Student: The target is the putative mRNA interferase YoeB from Alphaproteobacteria.

Target sequence: MRLIFSDEAWEDYLYWAKSDEKIAEKFSGRIHDLIKQCKRTPFQGIGKPEALKGDLSGWWSRRITQSDRMVYRVTGSGEAQSLEIAQLRYHY

Starting minibinder: QDRVSAEFDLDPAVVELIKEGAADGIPYRAVARLARGFASLSGTERIAPVDVRAAISYLRRIVLDDEDDEDDQ

The two are predicted to dock like this:
């Protein structure tokens, strides 16, 4: 399964990684765990995976923190599947 | 708001949709940024109204209607 970040999601990831050592270890590690589980079980596992509805049909969310969620979808089929990540941090 | 419109190169129809969300308390920049992510992953060059509606729908859930998932415990 290919891993695809939007530019915005990549900026979110770097935000966590550039934080102080304790925050980076905790939340970058959390994000890595979420991605690892998505590759194995896209719609089950940690972070209370939730299917989004309406205009977001096909998109899912998993919790990173109380207010920050990974917004993602799985596209393609078989070995050509991709995990596409649209956001990793809430922006006020 | 005009700075955000220029930063994200937003069409007038998109700007109006984002303004409607902002009037409901959904931050203008948050909508624009998430909609950009949706557009980028869909392979489009410009943010479309569908991207904005999806962003507003999501953000409304976590900003306005989300009663904190911890309260469901």
């Amino acid at each position: 399964m290919r891993l695809i970040f939007s530019d915005e999601a990549w900026e979110d990831y770097l935000y966590w990684a550039k934080s102080d050592e304790k925050i980076a270890e905790k939340f970058s590690g959390r994000i890595h765990d979420l991605i690892k589980q998505c590759k194995r079980t896209p719609f089950q596992g940690i972070g209370k995976p939730e299917a989004l509805k309406g205009d977001l049909s096909g998109w899912w969310s998993r919790r990173i923190t109380q207010s920050d969620r990974m917004v993602y979808r799985v596209t393609g089929s078989g070995e050509a599947q991709s995990l596409e990540i649209a956001q990793l941090r809430y922006h006020y | 708001q005009d700075r955000v419109s220029a930063e994200f190169d937003l069409d007038p129809a998109v700007v109006e949709l984002i303004k409607e969300g902002a009037a409901d308390g959904i931050p203008y920049r948050a909508v624009a940024r998430l909609a950009r992510g949706f557009a980028s992953l869909s392979g489009t060059e410009r943010i479309a109204p569908v991207d904005v509606r999806a962003a507003i729908s999501y953000l409304r859930r976590i900003v306005l209607d989300d009663e904190d998932d911890e309260d469901d415990q």

Tutor: Every structure and outcome we discuss is a computational prediction, and none comes from an experiment.

Student: The first trial is Ile62Arg. Binder Ile62, in helix 4, rests against target Arg69. What does arginine do there?

Tutor: It is predicted to be harmless, with no real gain, so the starting design remains the baseline. Arg62 hydrogen-bonds to the backbone of target Ser67 but brings its positive charge near Arg69. That repulsion, with salt bridges lost elsewhere, may cancel the benefit.

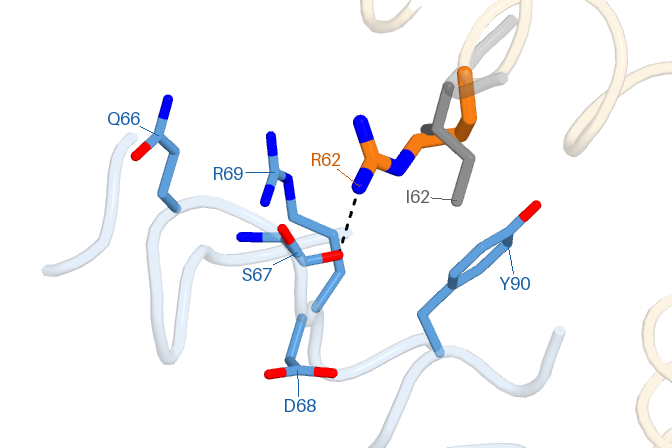
Ile62Arg, with the old side chain in gray, the new in orange, and target residues including Ser67 and Arg69 in blue. Throughout, dashed lines are the polar contacts of just the one model drawn; the text counts only contacts that most of the models share.

Student: What about Leu41Asn + Ile62Trp? Ile62 meets target Arg69, while Leu41, in binder helix 3, nestles among target Ser6, Trp59, Glu84 and Ala86, its backbone hydrogen-bonded to Arg73.

Tutor: The pair is predicted to be very harmful. No reliable binding arrangement emerges, so the new contacts are unknown. Polar asparagine may suit leucine's partly hydrophobic site poorly, though the bulky tryptophan could also be responsible.

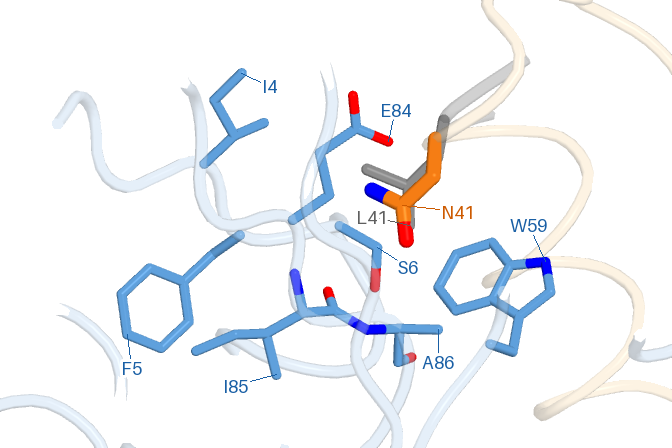
Leu41Asn beside target Ser6, Trp59, Glu84 and Ala86.

Student: Next is Ala30Gln + Arg33Tyr + Leu34Phe + Asp69Tyr. What do the original residues touch?

Tutor: Ala30 grazes target His91, Leu34 meets target Gln87, and Asp69 pairs with target Arg63 and Arg69. Arg33 forms salt bridges with target Glu11 and Asp12, and hydrogen bonds with His91 and the Glu8 backbone. The set is predicted to be harmful, leaving the binder's placement uncertain. Lost charge pairing is a plausible cause, but no substitution is isolated.

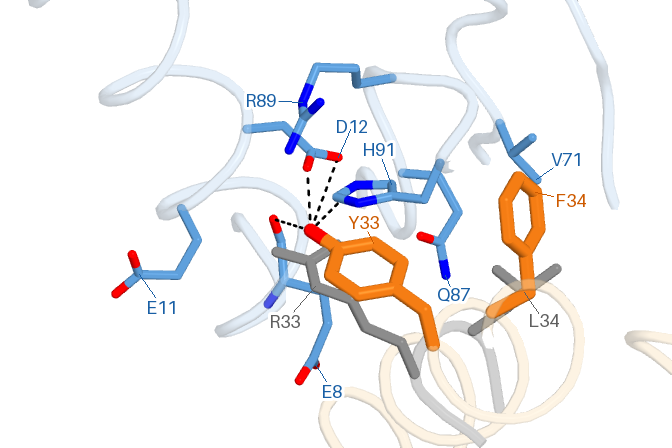
Arg33Tyr + Leu34Phe near target Glu8, Glu11, Asp12, Gln87 and His91.

Student: And Gly37Ser? This helix 3 glycine only brushes target Ser6 and Glu8.

Tutor: Serine is predicted to be helpful and enters the baseline. It fits against target Ala86 and hydrogen-bonds to that residue's backbone and to target Ser6. A small hydroxyl side chain seems to fill unused space while finding polar partners.

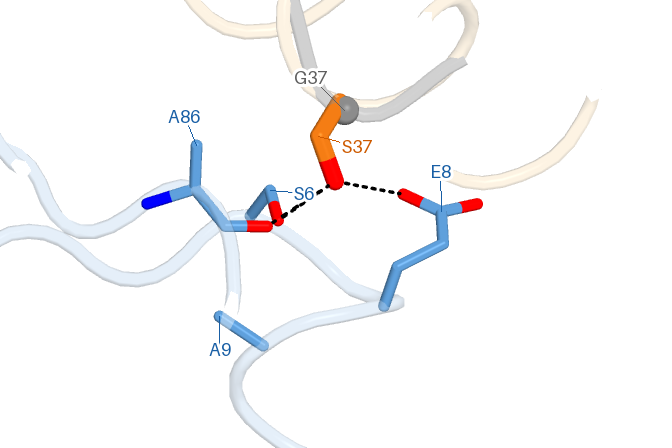
Gly37Ser with target Ser6, Glu8 and Ala86.

Student: How does Arg36Asp + Leu41Ala fare? Arg36 lies against target Glu8, and Leu41 occupies its site by target Trp59.

Tutor: This is predicted to be very harmful, and no dependable complex results. Aspartate could repel target Glu8, while alanine probably leaves much of leucine's space empty. Either or both could matter.

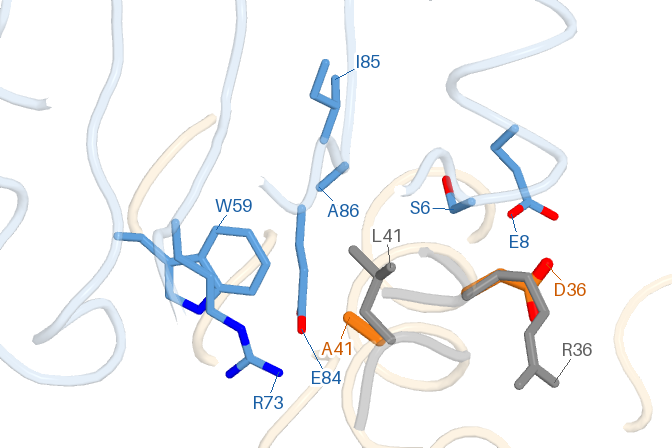
Arg36Asp + Leu41Ala laid onto the earlier design's pose, near target Glu8, Trp59 and Ala86.

Student: Then Val63Lys, where the binder's valine leans on target Tyr90?

Tutor: It is predicted to be harmless, and the baseline stays. Lys63 keeps no lasting contact with the target, which suggests the valine's contact contributes little.

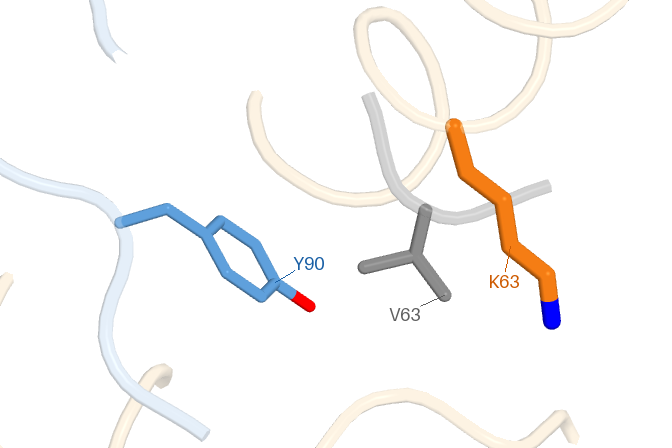
Val63Lys beside target Tyr90.

Student: What of Tyr58Trp + Ile62Arg? Tyr58, in helix 4, covers target Leu52, Leu56 and Val71, and Ile62 now touches target Arg69 and Tyr90.

Tutor: Together they are predicted to be helpful, and both carry forward. Trp58 keeps the hydrophobic contacts, reaches target Ser61 and Arg69, and hydrogen-bonds to target Gln87. Arg62 again bonds to the target's Ser67 backbone. Since Ile62Arg alone changes little in the starting design, the larger ring is the likelier contributor, though the two may cooperate.

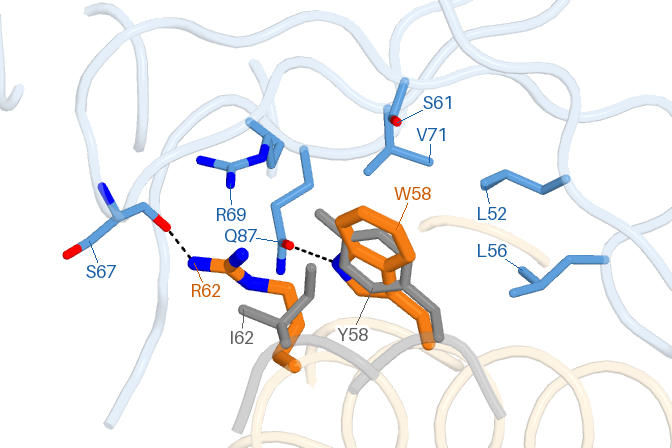
Tyr58Trp + Ile62Arg among target Leu52, Leu56, Ser67, Arg69 and Gln87.

Student: Trp58Leu + Arg62Leu replaces the residues making those very contacts. What follows?

Tutor: The change is predicted to be very harmful. Leu58 still touches target Leu52, Leu56 and Val71, and Leu62 touches target Arg69, but the hydrogen bonds to Gln87 and Ser67 disappear. Hydrophobicity alone apparently cannot replace reach and polar bonding.

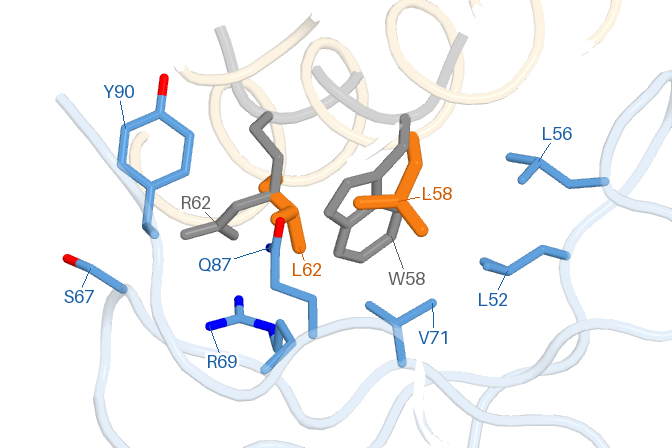
Trp58Leu + Arg62Leu with target Leu52, Leu56, Ser67, Arg69 and Gln87.

Student: Next comes Ser5Asp + Gly21Ala + Val63Lys + Asp66Asn. Val63 now just skims target Tyr90, and the others have no stable target contact.

Tutor: The combination is predicted to be helpful and becomes the baseline. Asn66 settles against target Tyr90, which Lys63 only skims. Alanine might also steady binder helix 2, but the credit cannot be divided.

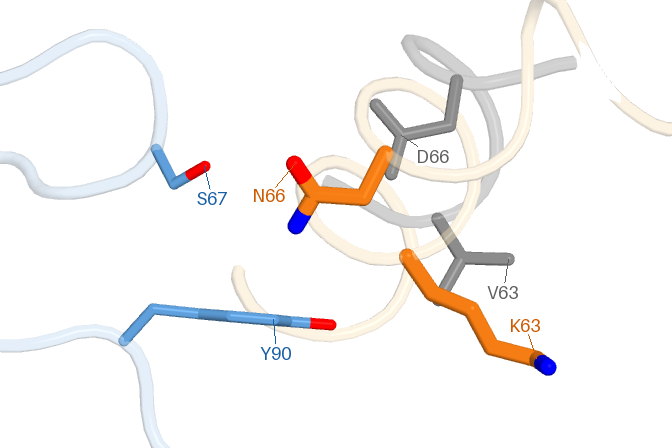
Val63Lys + Asp66Asn near target Ser67 and Tyr90.

Student: And Pro27Thr + Trp58Leu? Pro27, in a binder loop, rests on target Tyr92, while Trp58 spans the patch around target Leu56.

Tutor: That trial is predicted to be harmful. Thr27 adds a hydrogen bond to the Tyr92 backbone, but Leu58 gives up target Leu52, Ser61, Arg69 and Gln87. Both trials containing Leu58 fall behind, suggesting the large ring matters.

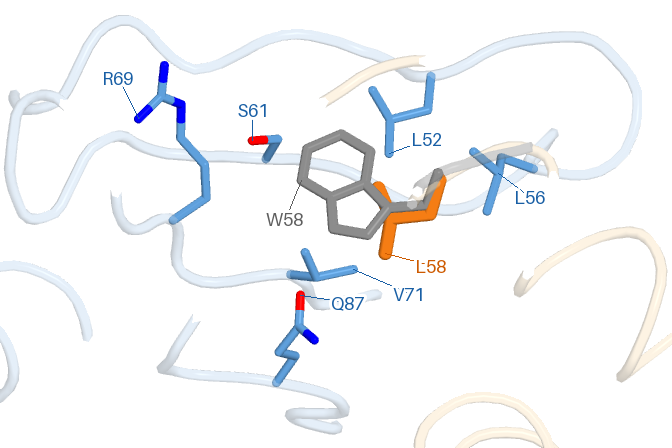
Trp58Leu amid target Leu52, Leu56, Val71 and Gln87.

Student: How about Arg33Glu + Ser42Val + Arg53Glu + Ser57Ala?

Tutor: Arg33 pairs with target Glu11 and Asp12, Ser42 grazes target Arg73, and Arg53 and Ser57 touch target Asp55 and Leu56, respectively. Replacing them is predicted to be very harmful, with no trustworthy placement. Both new glutamates would face acidic target residues, so repulsion is a reasonable guess.

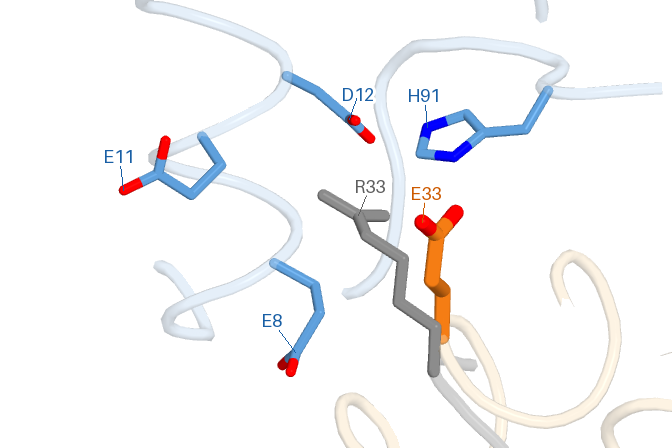
Arg33Glu with target Glu8, Glu11, Asp12 and His91.

Student: What happens with Arg36Lys + Phe38Trp? Arg36 touches target Glu8, and Phe38, in helix 3, sits among target Leu56, Trp59, Val71 and Ala86.

Tutor: They are predicted to be very harmful, conservative as they look. Lys36 forms a salt bridge with Glu8, whereas Trp38 loses Val71 and Ala86. Tryptophan may be too large to seat there, although it is not tried alone.

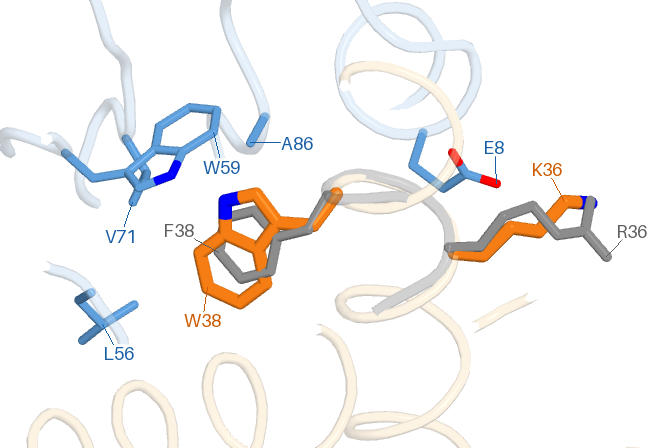
Arg36Lys + Phe38Trp beside target Glu8, Leu56, Trp59, Val71 and Ala86.

Student: Then Val31Thr + Thr44Arg, in binder helix 3 and a loop? Neither original residue consistently touches the target.

Tutor: This pair is predicted to be helpful and joins the baseline. The new residues make no consistent contact either, and binder Asn66 loosens from target Tyr90. The contacts do not explain the gain.

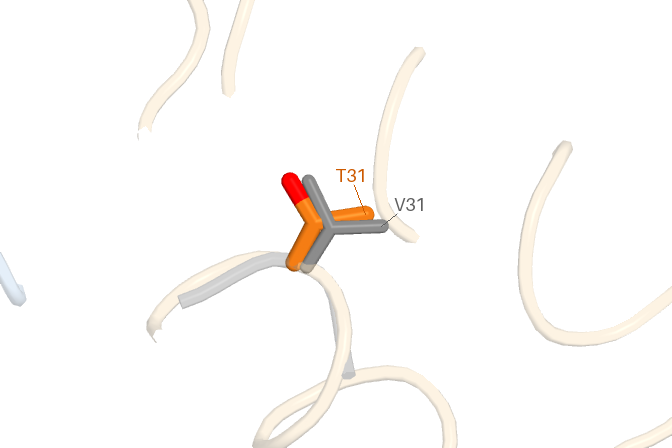
Val31Thr, with no target residue close enough to draw.

Student: And Arg33Glu + Leu41His + Arg61Gly + Asn66Tyr?

Tutor: Arg33 pairs with target Glu11 and Asp12, Leu41 sits by target Trp59, Arg61 pairs with target Glu50, and Asn66 brushes target Ser67 and Tyr90. The set is predicted to be very harmful, and the binding geometry is unresolved. Lost salt bridges, disturbed packing and a helix-weakening glycine could all contribute.

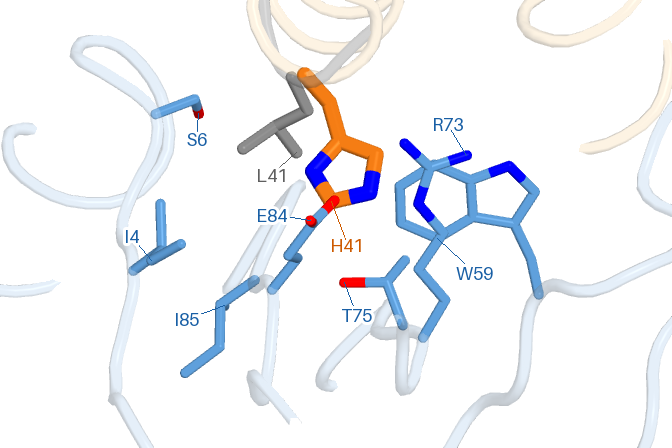
Leu41His laid onto the earlier design's pose, near target Ser6, Trp59, Arg73 and Glu84.

Student: What about Lys19Arg, at a helix 2 position with no regular target partner?

Tutor: The swap is predicted to be harmless and is not kept. Arginine preserves the charge and likewise finds no partner, which probably explains why little changes.

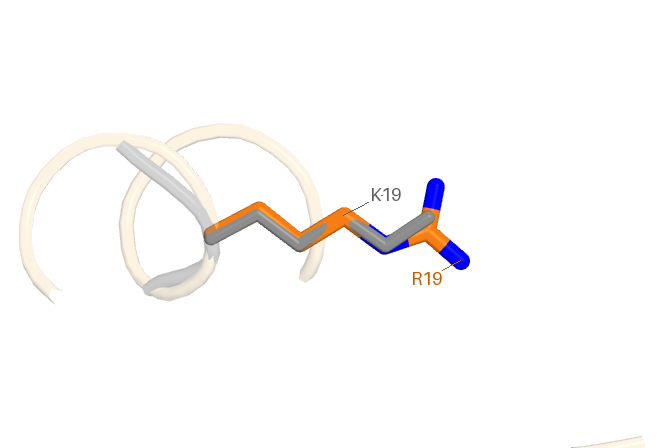
Lys19Arg, with no target residue near enough to show.

Student: How does Phe38Arg + Ala39Asp + Leu41Glu + Lys63Ala turn out?

Tutor: Phe38 and Leu41 both press on target Trp59 and Ala86, Ala39 has no stable contact, and Lys63 grazes target Tyr90. These substitutions are predicted to be very harmful, yielding no convincing complex. Pushing charges into hydrophobic sites is likely costly because they must shed water.

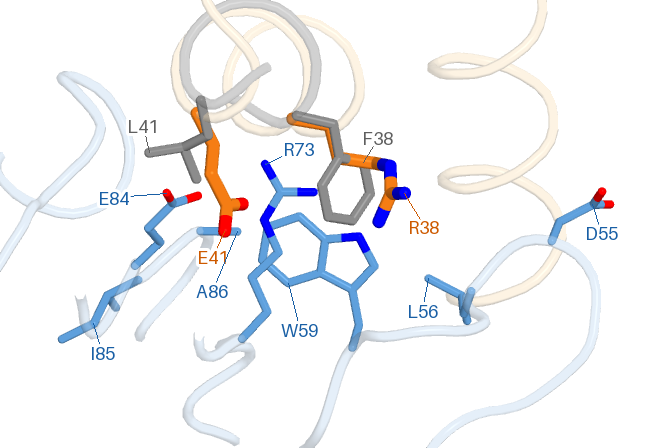
Phe38Arg + Leu41Glu laid onto the earlier design's pose, by target Leu56, Trp59, Glu84 and Ala86.

Student: And Asp9Gly + Leu64Glu, in a binder loop and helix 4? Neither original residue holds a target contact.

Tutor: They are predicted to be harmless, leaving the baseline unchanged. The replacements do not engage the target either, which may be why they are tolerated.

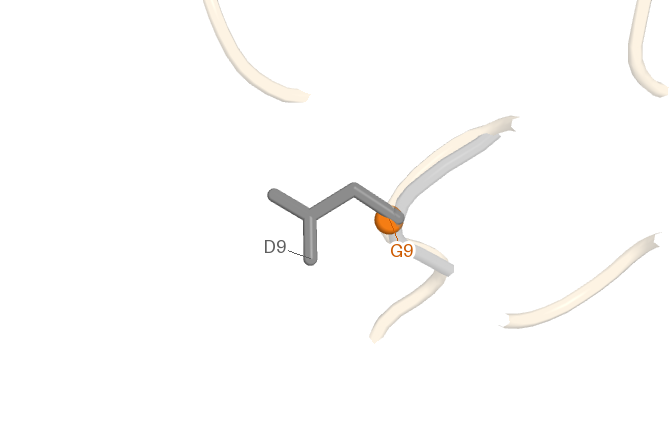
Asp9Gly, with no target residue within drawing range.

Student: Which design comes out best overall?

Tutor: The one carrying Ser5Asp + Gly21Ala + Val31Thr + Gly37Ser + Thr44Arg + Tyr58Trp + Ile62Arg + Val63Lys + Asp66Asn. Its predicted binding is far better than the starting design's, and its interface is modelled with confidence.

Final sequence: QDRVDAEFDLDPAVVELIKEAAADGIPYRATARLARSFASLSGRERIAPVDVRAAISWLRRRKLDNEDDEDDQ

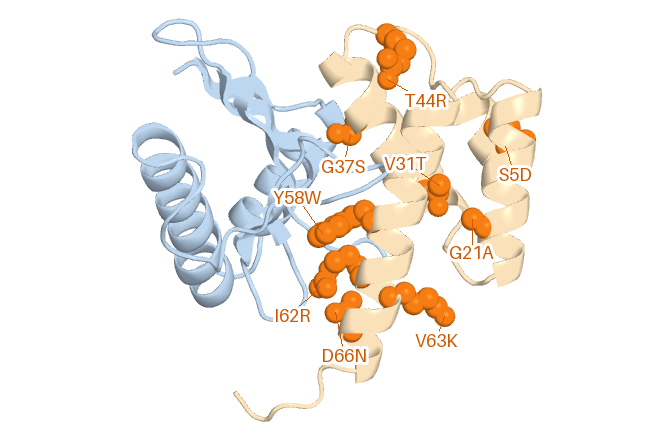
The final complex, with the target in pale blue, the binder in pale orange, and side chains that differ from the start as orange spheres.

Student: So what does this target want from a binder?

Tutor: The predictions favor a closely fitted hydrophobic center on binder helices 3 and 4: Phe38 and Leu41 against target Trp59 and Ala86, and a large aromatic, Trp58, covering target Leu52, Leu56 and Val71 while bonding to Gln87. Alongside, they favor a small hydrogen-bonding serine at binder position 37.

Around that center, the best model keeps positive side chains facing acidic ones: Arg33 at target Glu11 and Asp12, Arg36 at target Glu8, Arg53 at target Asp55, and Arg61 at target Glu50. Binder Arg62 adds a bond to the target's backbone, though alone it brings no predicted gain.

The predictions argue against acidic residues at binder positions 33, 36 and 53, tryptophan or arginine at 38, small or polar residues at 41, and leucine at 58. Those warnings all come from combined substitutions, so each remains an inference.